# Side-chain swaps in a nanobody designed against an anti-sigma factor antagonist

The target was an anti-sigma factor antagonist from Actinomycetota.

Target sequence: MPLTTTSTSTADSVVITLVGDLDAAGAPILADDVERALQRDVKRLVLDLNELNYLSSAGLRQLVYAQQKMNDDVQIVLVGANTRVAQTIRLVGFDQSVVMTDQLPE

Starting nanobody, numbered sequentially along the chain: QVQLVESGGGLVQPGGSLRLSCAASGFIIDFFGMIWVRQAPGKGPEWIAYISMDGEIYRDDSTKGRFTISRDNAKNTLYLQMTSLKPEDTALYYCARVLNPGFKRLYRGPGTQVTVSS

Predicted starting complex, target first:
Amino acid sequence: MPLTTTSTSTADSVVITLVGDLDAAGAPILADDVERALQRDVKRLVLDLNELNYLSSAGLRQLVYAQQKMNDDVQIVLVGANTRVAQTIRLVGFDQSVVMTDQLPE
Amino acid sequence: QVQLVESGGGLVQPGGSLRLSCAASGFIIDFFGMIWVRQAPGKGPEWIAYISMDGEIYRDDSTKGRFTISRDNAKNTLYLQMTSLKPEDTALYYCARVLNPGFKRLYRGPGTQVTVSS
């Protein structure tokens, strides 16, 4: 499934909802969304993965790249990763750089 | 478990060369920025060379191009090639995975000692 995204802002956060597959085709889409979010001087970037079916190597590289472009006081929260997506994140070791949770922050 | 284990240090004469290795386990180095840092006795840590996840290389001016960072993704191993070594290069050298921009948070190994002395 091609990746689609939507973005909403809260007080100090941006929430990007990902639907479909984050792969090589989806990576530039997410890159653009993150770049726009970082222009807002946010404290937290939330990626809602509840509707994300698949995460490829290329998609994961984009997540790591996004984290490395942020100010050191910006927190990345990954919400609702399914079992396979979470396994991919942990296999690479990216879970050490982010917060993983089942519920969106209030 | 994330581990980094450095090797290849030792005693070398001025003008000599060494190649340091950093074997990683528990994560895939190709996905992250990796850095070599040194710390001489009584001094703070000094970053030396950085390789980004895209393979772009950045070197600190203090080594004036004498040190080259590289990686072998198939072996999950980071390298530092050091040439034209000087006594002021004597330090504990360690590799690290960069956790934040600006190198403020690092996941590092225990290091390998390099001693340059005649």

All structures and binding outcomes here are predictions, with no experimental affinity measurements behind them.

## Trial 1: P101L

The swap P101L replaced a proline in the binder's CDR3 that rested against target Q68. The modelled interface improved greatly, and the variant became the parent, the design on which further swaps were made. L101 still packed against Q68 and added a backbone-to-backbone hydrogen bond with it. Elsewhere, binder V2 gained a hydrogen bond to target Q96, binder I28 reached target L91, and binder L99 traded a bond to target Q67 for packing on target S97. Proline constrains the backbone and lacks an amide hydrogen, so leucine probably let the loop settle more favorably.

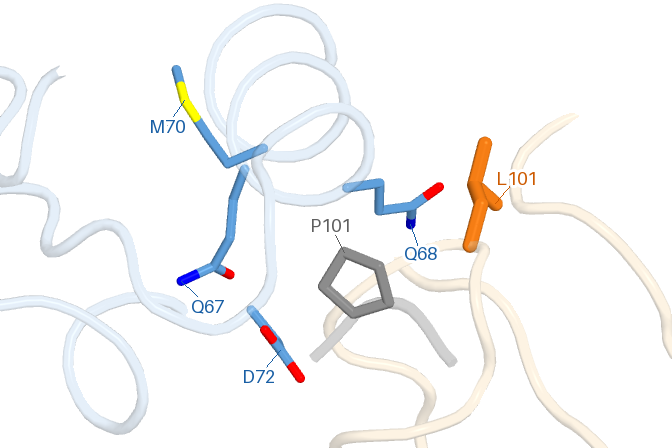
P101L beside target Q67, Q68, M70 and D72, with the old side chain in gray, the new one in orange and target residues in blue. In every panel, a dashed line is a polar contact in that particular model; only those that persist from model to model count as bonds in the text.

## Trial 2: F31N

In CDR1, F31N replaced a ring that lay against target S57, L60, R61 and V92. The variant was expected to be a much weaker binder, and the parent was kept. No reliable binding pose emerged. A small polar amide presumably could not substitute for phenylalanine on the nonpolar surface of target L60 and V92.

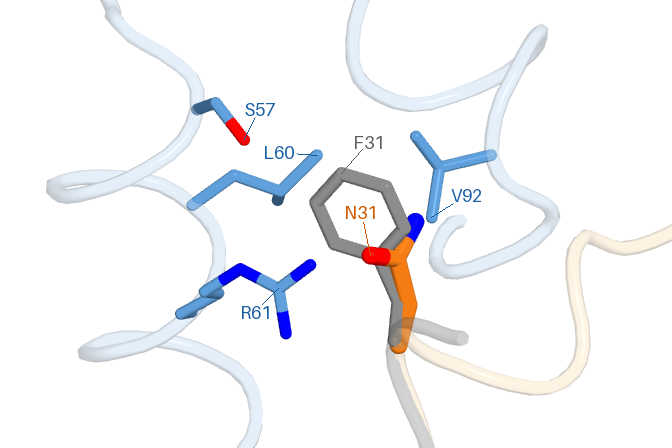
F31N superimposed on the parent's pose, with target S57, L60, R61 and V92.

## Trial 3: V98D

V98D changed a CDR3 valine that had no consistent contact with the target. The modelled interface deteriorated sharply, so valine stayed. The variant could not be placed with confidence, and direct contacts did not explain the loss. A charge here may have disturbed the nanobody's own packing or the shape of CDR3.

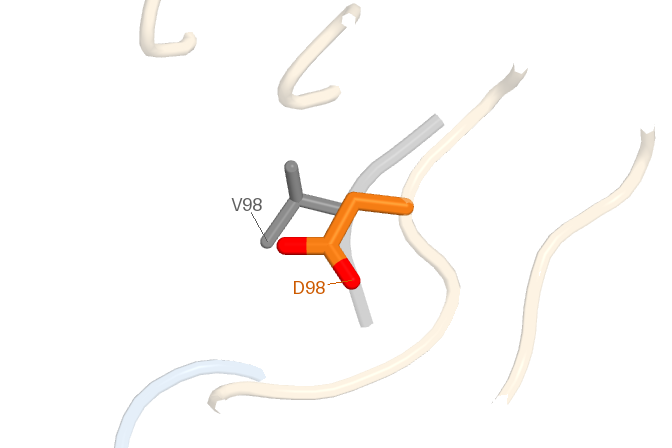
V98D, with no target residue near enough to be drawn.

## Trial 4: Y107V

Binder Y107, in CDR3, hydrogen-bonded to the backbone of target Q96 and packed against target S97. With Y107V, a weaker binder was predicted, and the swap was dropped. Valine made no lasting target contact, and binder R105 lost its hydrogen bond to the backbone of target D72. The likely cost was a side chain too short to reach the target and unable to form hydrogen bonds.

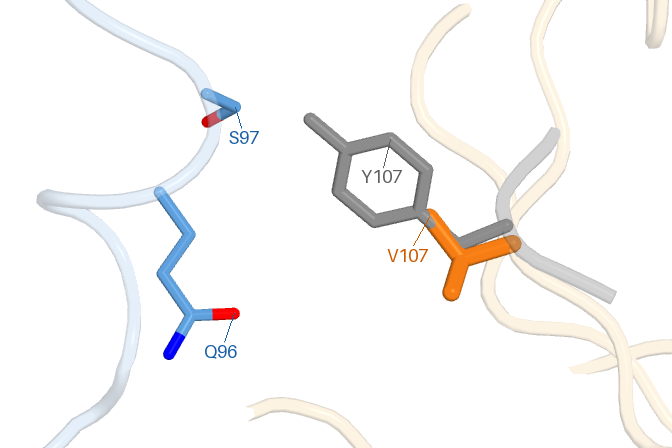
Y107V near target Q96 and S97.

## Trial 5: K104L

K104L removed a CDR3 lysine that only grazed target D72. Predicted binding fell steeply, and the parent stood. Leucine found no regular partner. Hydrogen bonds from binder V2 and R105 to target Q96 and D72, respectively, disappeared, while binder L99 switched from target S97 back to Q67. Lysine's attraction to the acidic D72 may have helped position the loop despite the light contact.

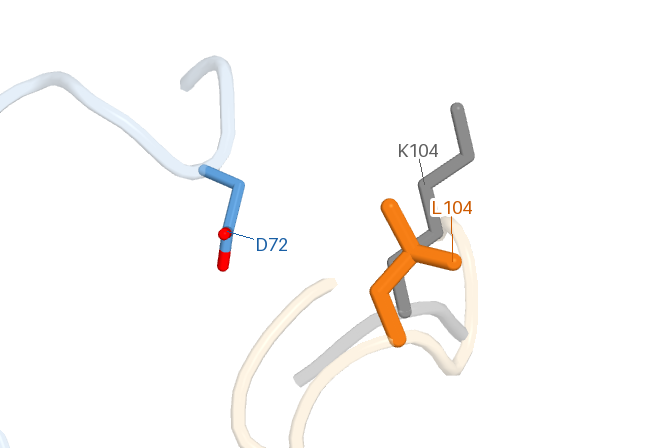
K104L near target D72.

## Trial 6: I28L+L101S

I28L+L101S altered CDR1 and CDR3 together. Binder I28 had packed against target L91 and V92, and binder L101 against target Q68, each also forming a backbone hydrogen bond. The pair was expected to bind much more weakly and was discarded. Both backbone bonds survived, but L28 no longer packed on L91, nor S101 on Q68, and binder R105 and Y107 lost contacts too. Reduced nonpolar packing was a plausible cause, although neither swap was tested alone.

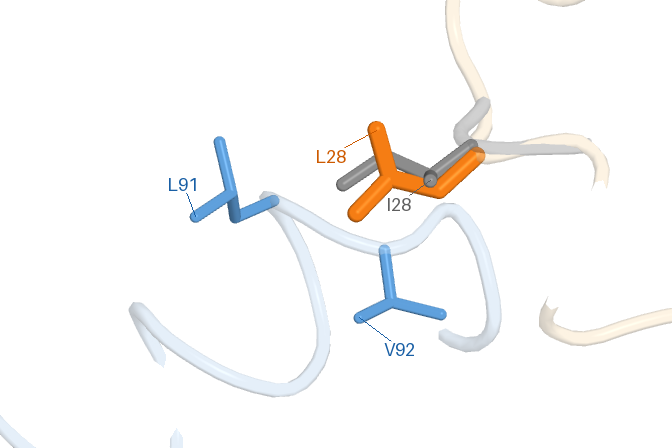
I28L beside target L91 and V92.

## Trial 7: F27W+N100E

F27W+N100E enlarged a CDR1 ring that brushed target V92 and G93, and charged a CDR3 residue that lay against target D72. A large deterioration of the modelled interface followed, and neither swap was kept. Binder W27 still made only glancing contacts. Binder E100 hydrogen-bonded to the backbone of D72 but brought like charges together, while contacts elsewhere were reshuffled. Repulsion was a reasonable suspect, though the tryptophan could also have contributed.

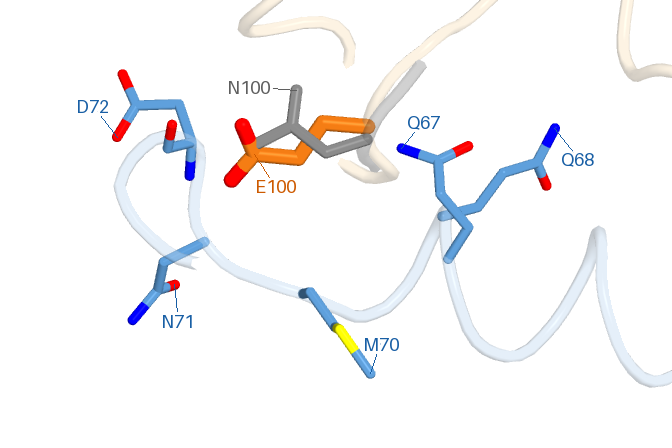
N100E among target Q67, Q68, M70, N71 and D72.

## Trial 8: F32L

The CDR1 residue replaced in F32L packed against target V64, V92 and F94. This variant was predicted to be a far weaker binder, leaving the parent in place. It had no dependable pose. Since leucine is also hydrophobic, the result suggested that this patch needed the size or flat shape of the ring.

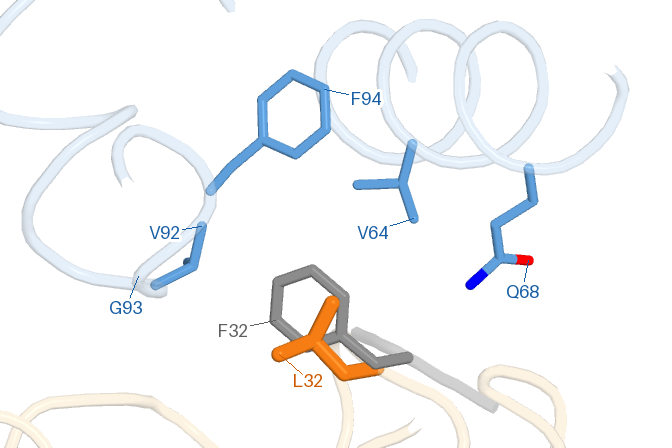
F32L with target V64, Q68, V92, G93 and F94.

## Trial 9: M53L

M53L exchanged a CDR2 methionine that lay on target R61, V64 and Y65. The modelled interface improved, and the variant became the parent. Leucine touched the same residues, so the contacts alone did not explain the gain. Its branched, less flexible side chain may have fitted this helical surface at a smaller cost in mobility.

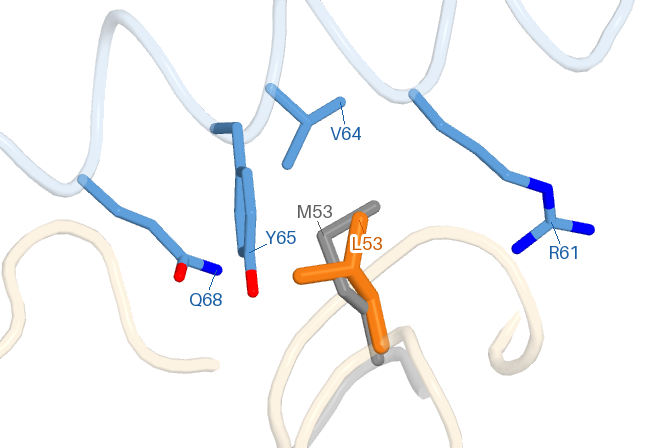
M53L with target R61, V64, Y65 and Q68.

## Trial 10: G102N

G102N added a side chain at a CDR3 glycine that had no persistent target contact. The result was expected to be a stronger binder and was carried forward. N102 hydrogen-bonded to target D72. Binder N100 also gained bonds to the backbone of target Q67 and M70, and binder G26 gained one to target Q96. The new amide probably tethered the loop in a position that suited its neighbors.

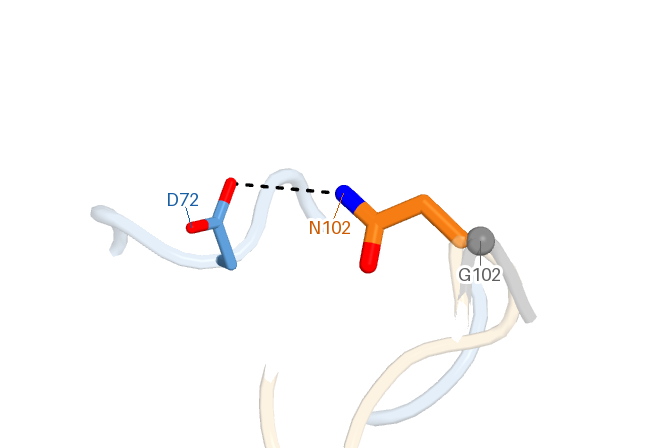
G102N beside target D72.

## Trial 11: N102R

In N102R, arginine took the place of the asparagine bonded to target D72. The modelled interface deteriorated, and N102 was retained. Arginine merely skimmed target M70, N71 and D72. Binder N100 exchanged its bond to target Q67 for one to D72, and binder G26 and L99 lost contacts. A short, well-placed amide apparently mattered more here than an opposite charge.

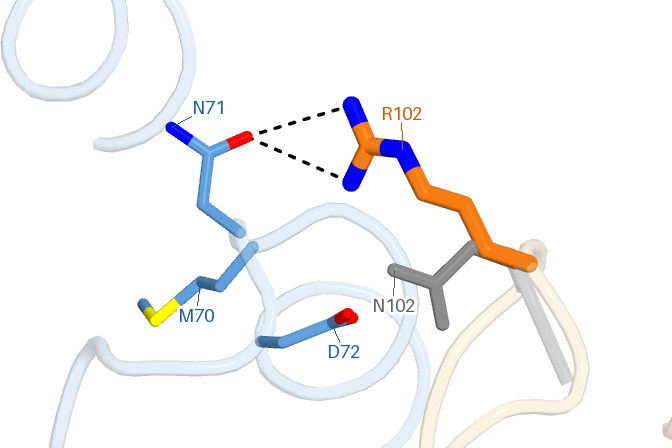
N102R near target M70, N71 and D72.

## Trial 12: R97S

R97S shortened the binder arginine at the base of CDR3, which hydrogen-bonded to target S97 and the backbone of target G93. Much weaker binding was predicted, so the swap was rejected. No trustworthy pose was obtained. Serine was probably too short to reach the partners that arginine had bridged.

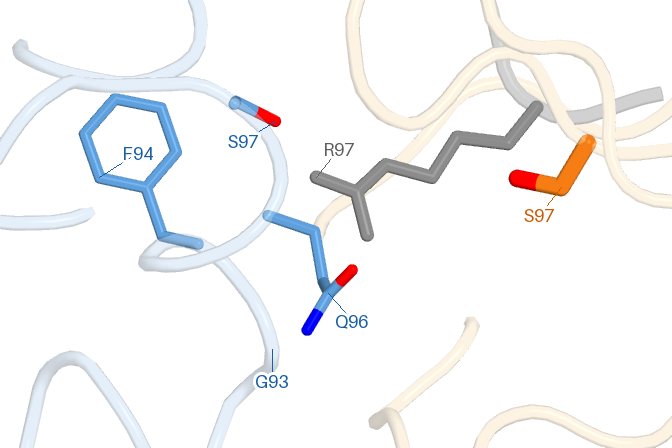
Binder swap R97S with target G93, F94, Q96 and S97.

## Trial 13: D30E

D30E lengthened the CDR1 aspartate that formed a salt bridge with target R61. Predicted binding was essentially unchanged, and the parent kept D30. Glutamate preserved the bridge, and its backbone hydrogen-bonded to R61. The flexible arginine could presumably accommodate either length of acid.

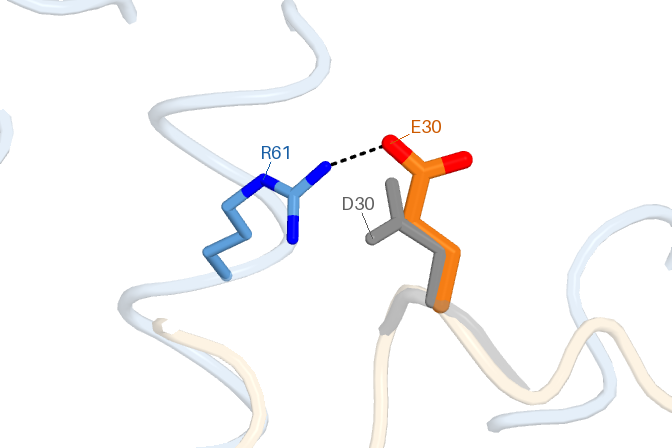
D30E beside target R61.

## Trial 14: S52N+L106M

S52N+L106M changed one residue in CDR2 and one in CDR3, neither in sustained contact with the target. This variant was expected to be a stronger binder and became the parent. Binder N52 and Y50 both gained hydrogen bonds to target Q68, whereas M106 remained without a stable partner. The contacts pointed to the longer polar reach of N52, but the effects of the two swaps were not separated.

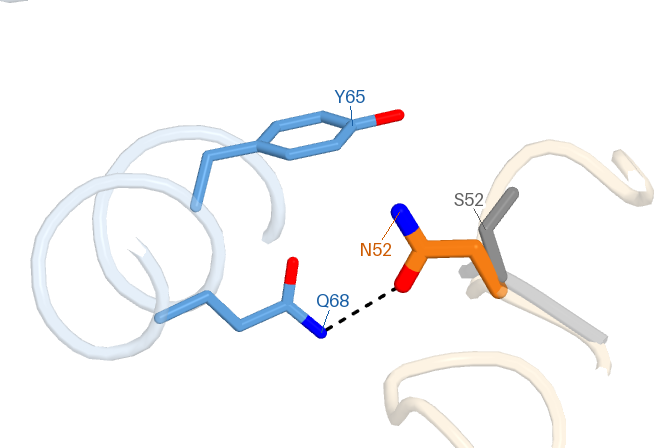
S52N near target Y65 and Q68.

## Trial 15: D30S

D30S removed the charge from binder D30, which engaged target R61 through a salt bridge and a backbone hydrogen bond. The modelled interface neither improved nor deteriorated appreciably, and the parent stayed. Serine kept only the backbone bond. Taken with D30E, this suggested that the salt bridge added little, perhaps because water competed for both charges.

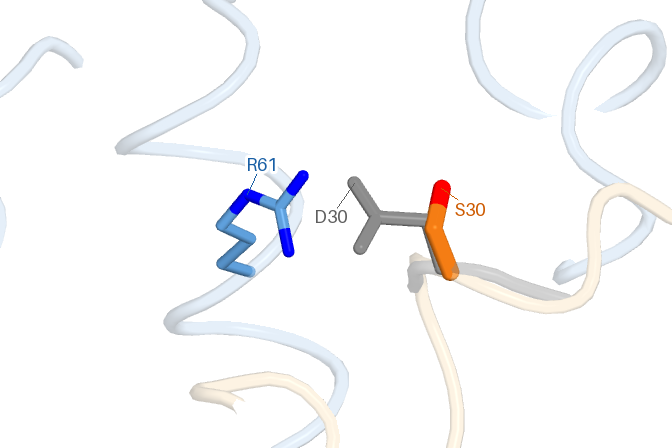
D30S beside target R61.

## Trial 16: F31G+N52D

F31G+N52D removed the binder ring covering target S57, L60, R61 and V92, and turned the amide bonded to target Q68 into an acid. Expected binding dropped greatly, and both swaps were set aside. The complex could not be modelled with confidence. Given F31N, loss of the ring might have been enough, so the effect of N52D remained unknown.

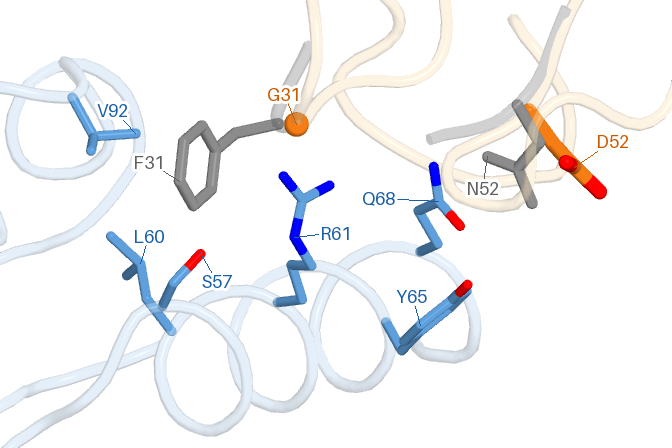
F31G+N52D superimposed on the parent's pose, with target S57, L60, R61, Y65, Q68 and V92.

## Trial 17: L53M

L53M restored methionine where binder L53 packed against target R61, V64 and Y65. The reversal was expected to give a weaker binder, and leucine was kept. Methionine touched the same residues, but binder Y50 and N52 lost their bonds to target Q68. This agreed with trial 9 and suggested that leucine also helped seat the neighboring part of CDR2.

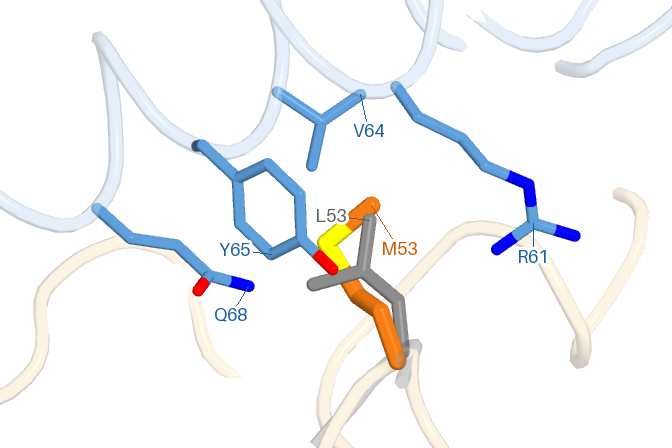
L53M with target R61, V64, Y65 and Q68.

## Trial 18: Y107Q

Y107Q replaced the CDR3 tyrosine that packed against target Q96 and S97 and hydrogen-bonded to the Q96 backbone. The modelled interface held about level, and the parent was retained. Glutamine gave up the packing but kept the bond. Because valine had lost both and fared worse, the hydrogen bond seemed more important than the ring.

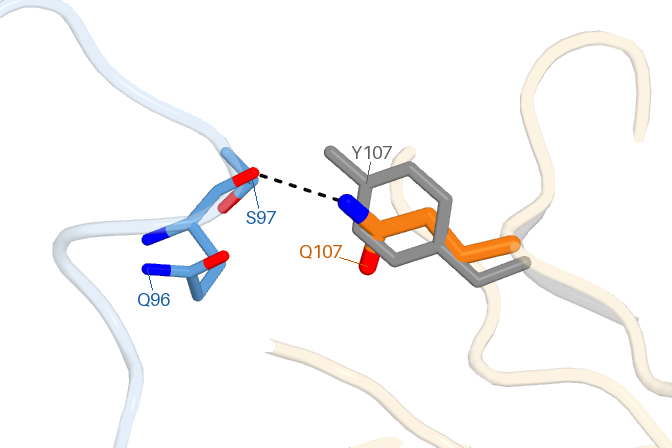
Y107Q near target Q96 and S97.

## P101L+M53L+G102N+S52N+L106M

The best design was the parent established in trial 14, which carried these five swaps. Its interface was modelled with confidence, and it was expected to be a much stronger binder than the starting nanobody.

Final sequence: QVQLVESGGGLVQPGGSLRLSCAASGFIIDFFGMIWVRQAPGKGPEWIAYINLDGEIYRDDSTKGRFTISRDNAKNTLYLQMTSLKPEDTALYYCARVLNLNFKRMYRGPGTQVTVSS

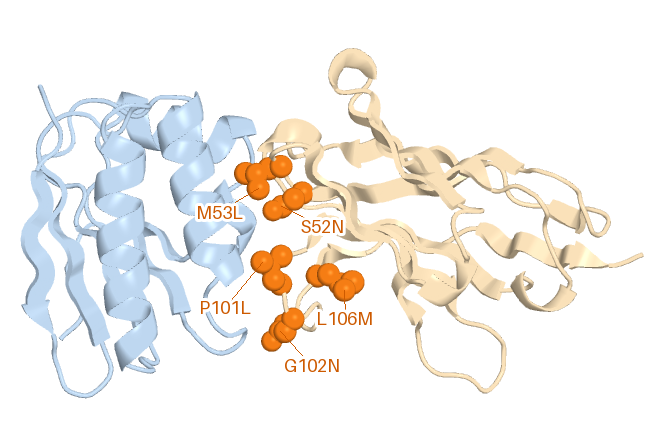
The final complex, with the target in pale blue, the binder in pale orange and the side chains that differ from the start as orange spheres.

## What the predictions favored

The predictions favored aromatic rings at binder positions 31 and 32, covering the nonpolar patch of target L60, V64, V92 and F94, with binder I28 packed alongside. They also favored arginine at binder position 97, reaching target G93 and S97, and a side chain at 107 able to hydrogen-bond to the backbone of target Q96. In CDR2, leucine was preferred to methionine at 53, and N52, introduced together with M106, supplied a polar partner for target Q68. In CDR3, the favored residues were leucine at 101 against target Q68, and asparagine at 102 and lysine at 104 near target D72. Binder position 30 was permissive, accepting aspartate, glutamate or serine.

The predictions argued against shrinking binder F31, F32 or R97, placing proline at 101 or an acid at 98, and making 104 or 107 purely nonpolar. An acid at binder position 100 was also suspect, although it was tried only in a pair. Near target D72, adding positive charge was not sufficient, since binder position 102 did better with a short amide that formed a hydrogen bond.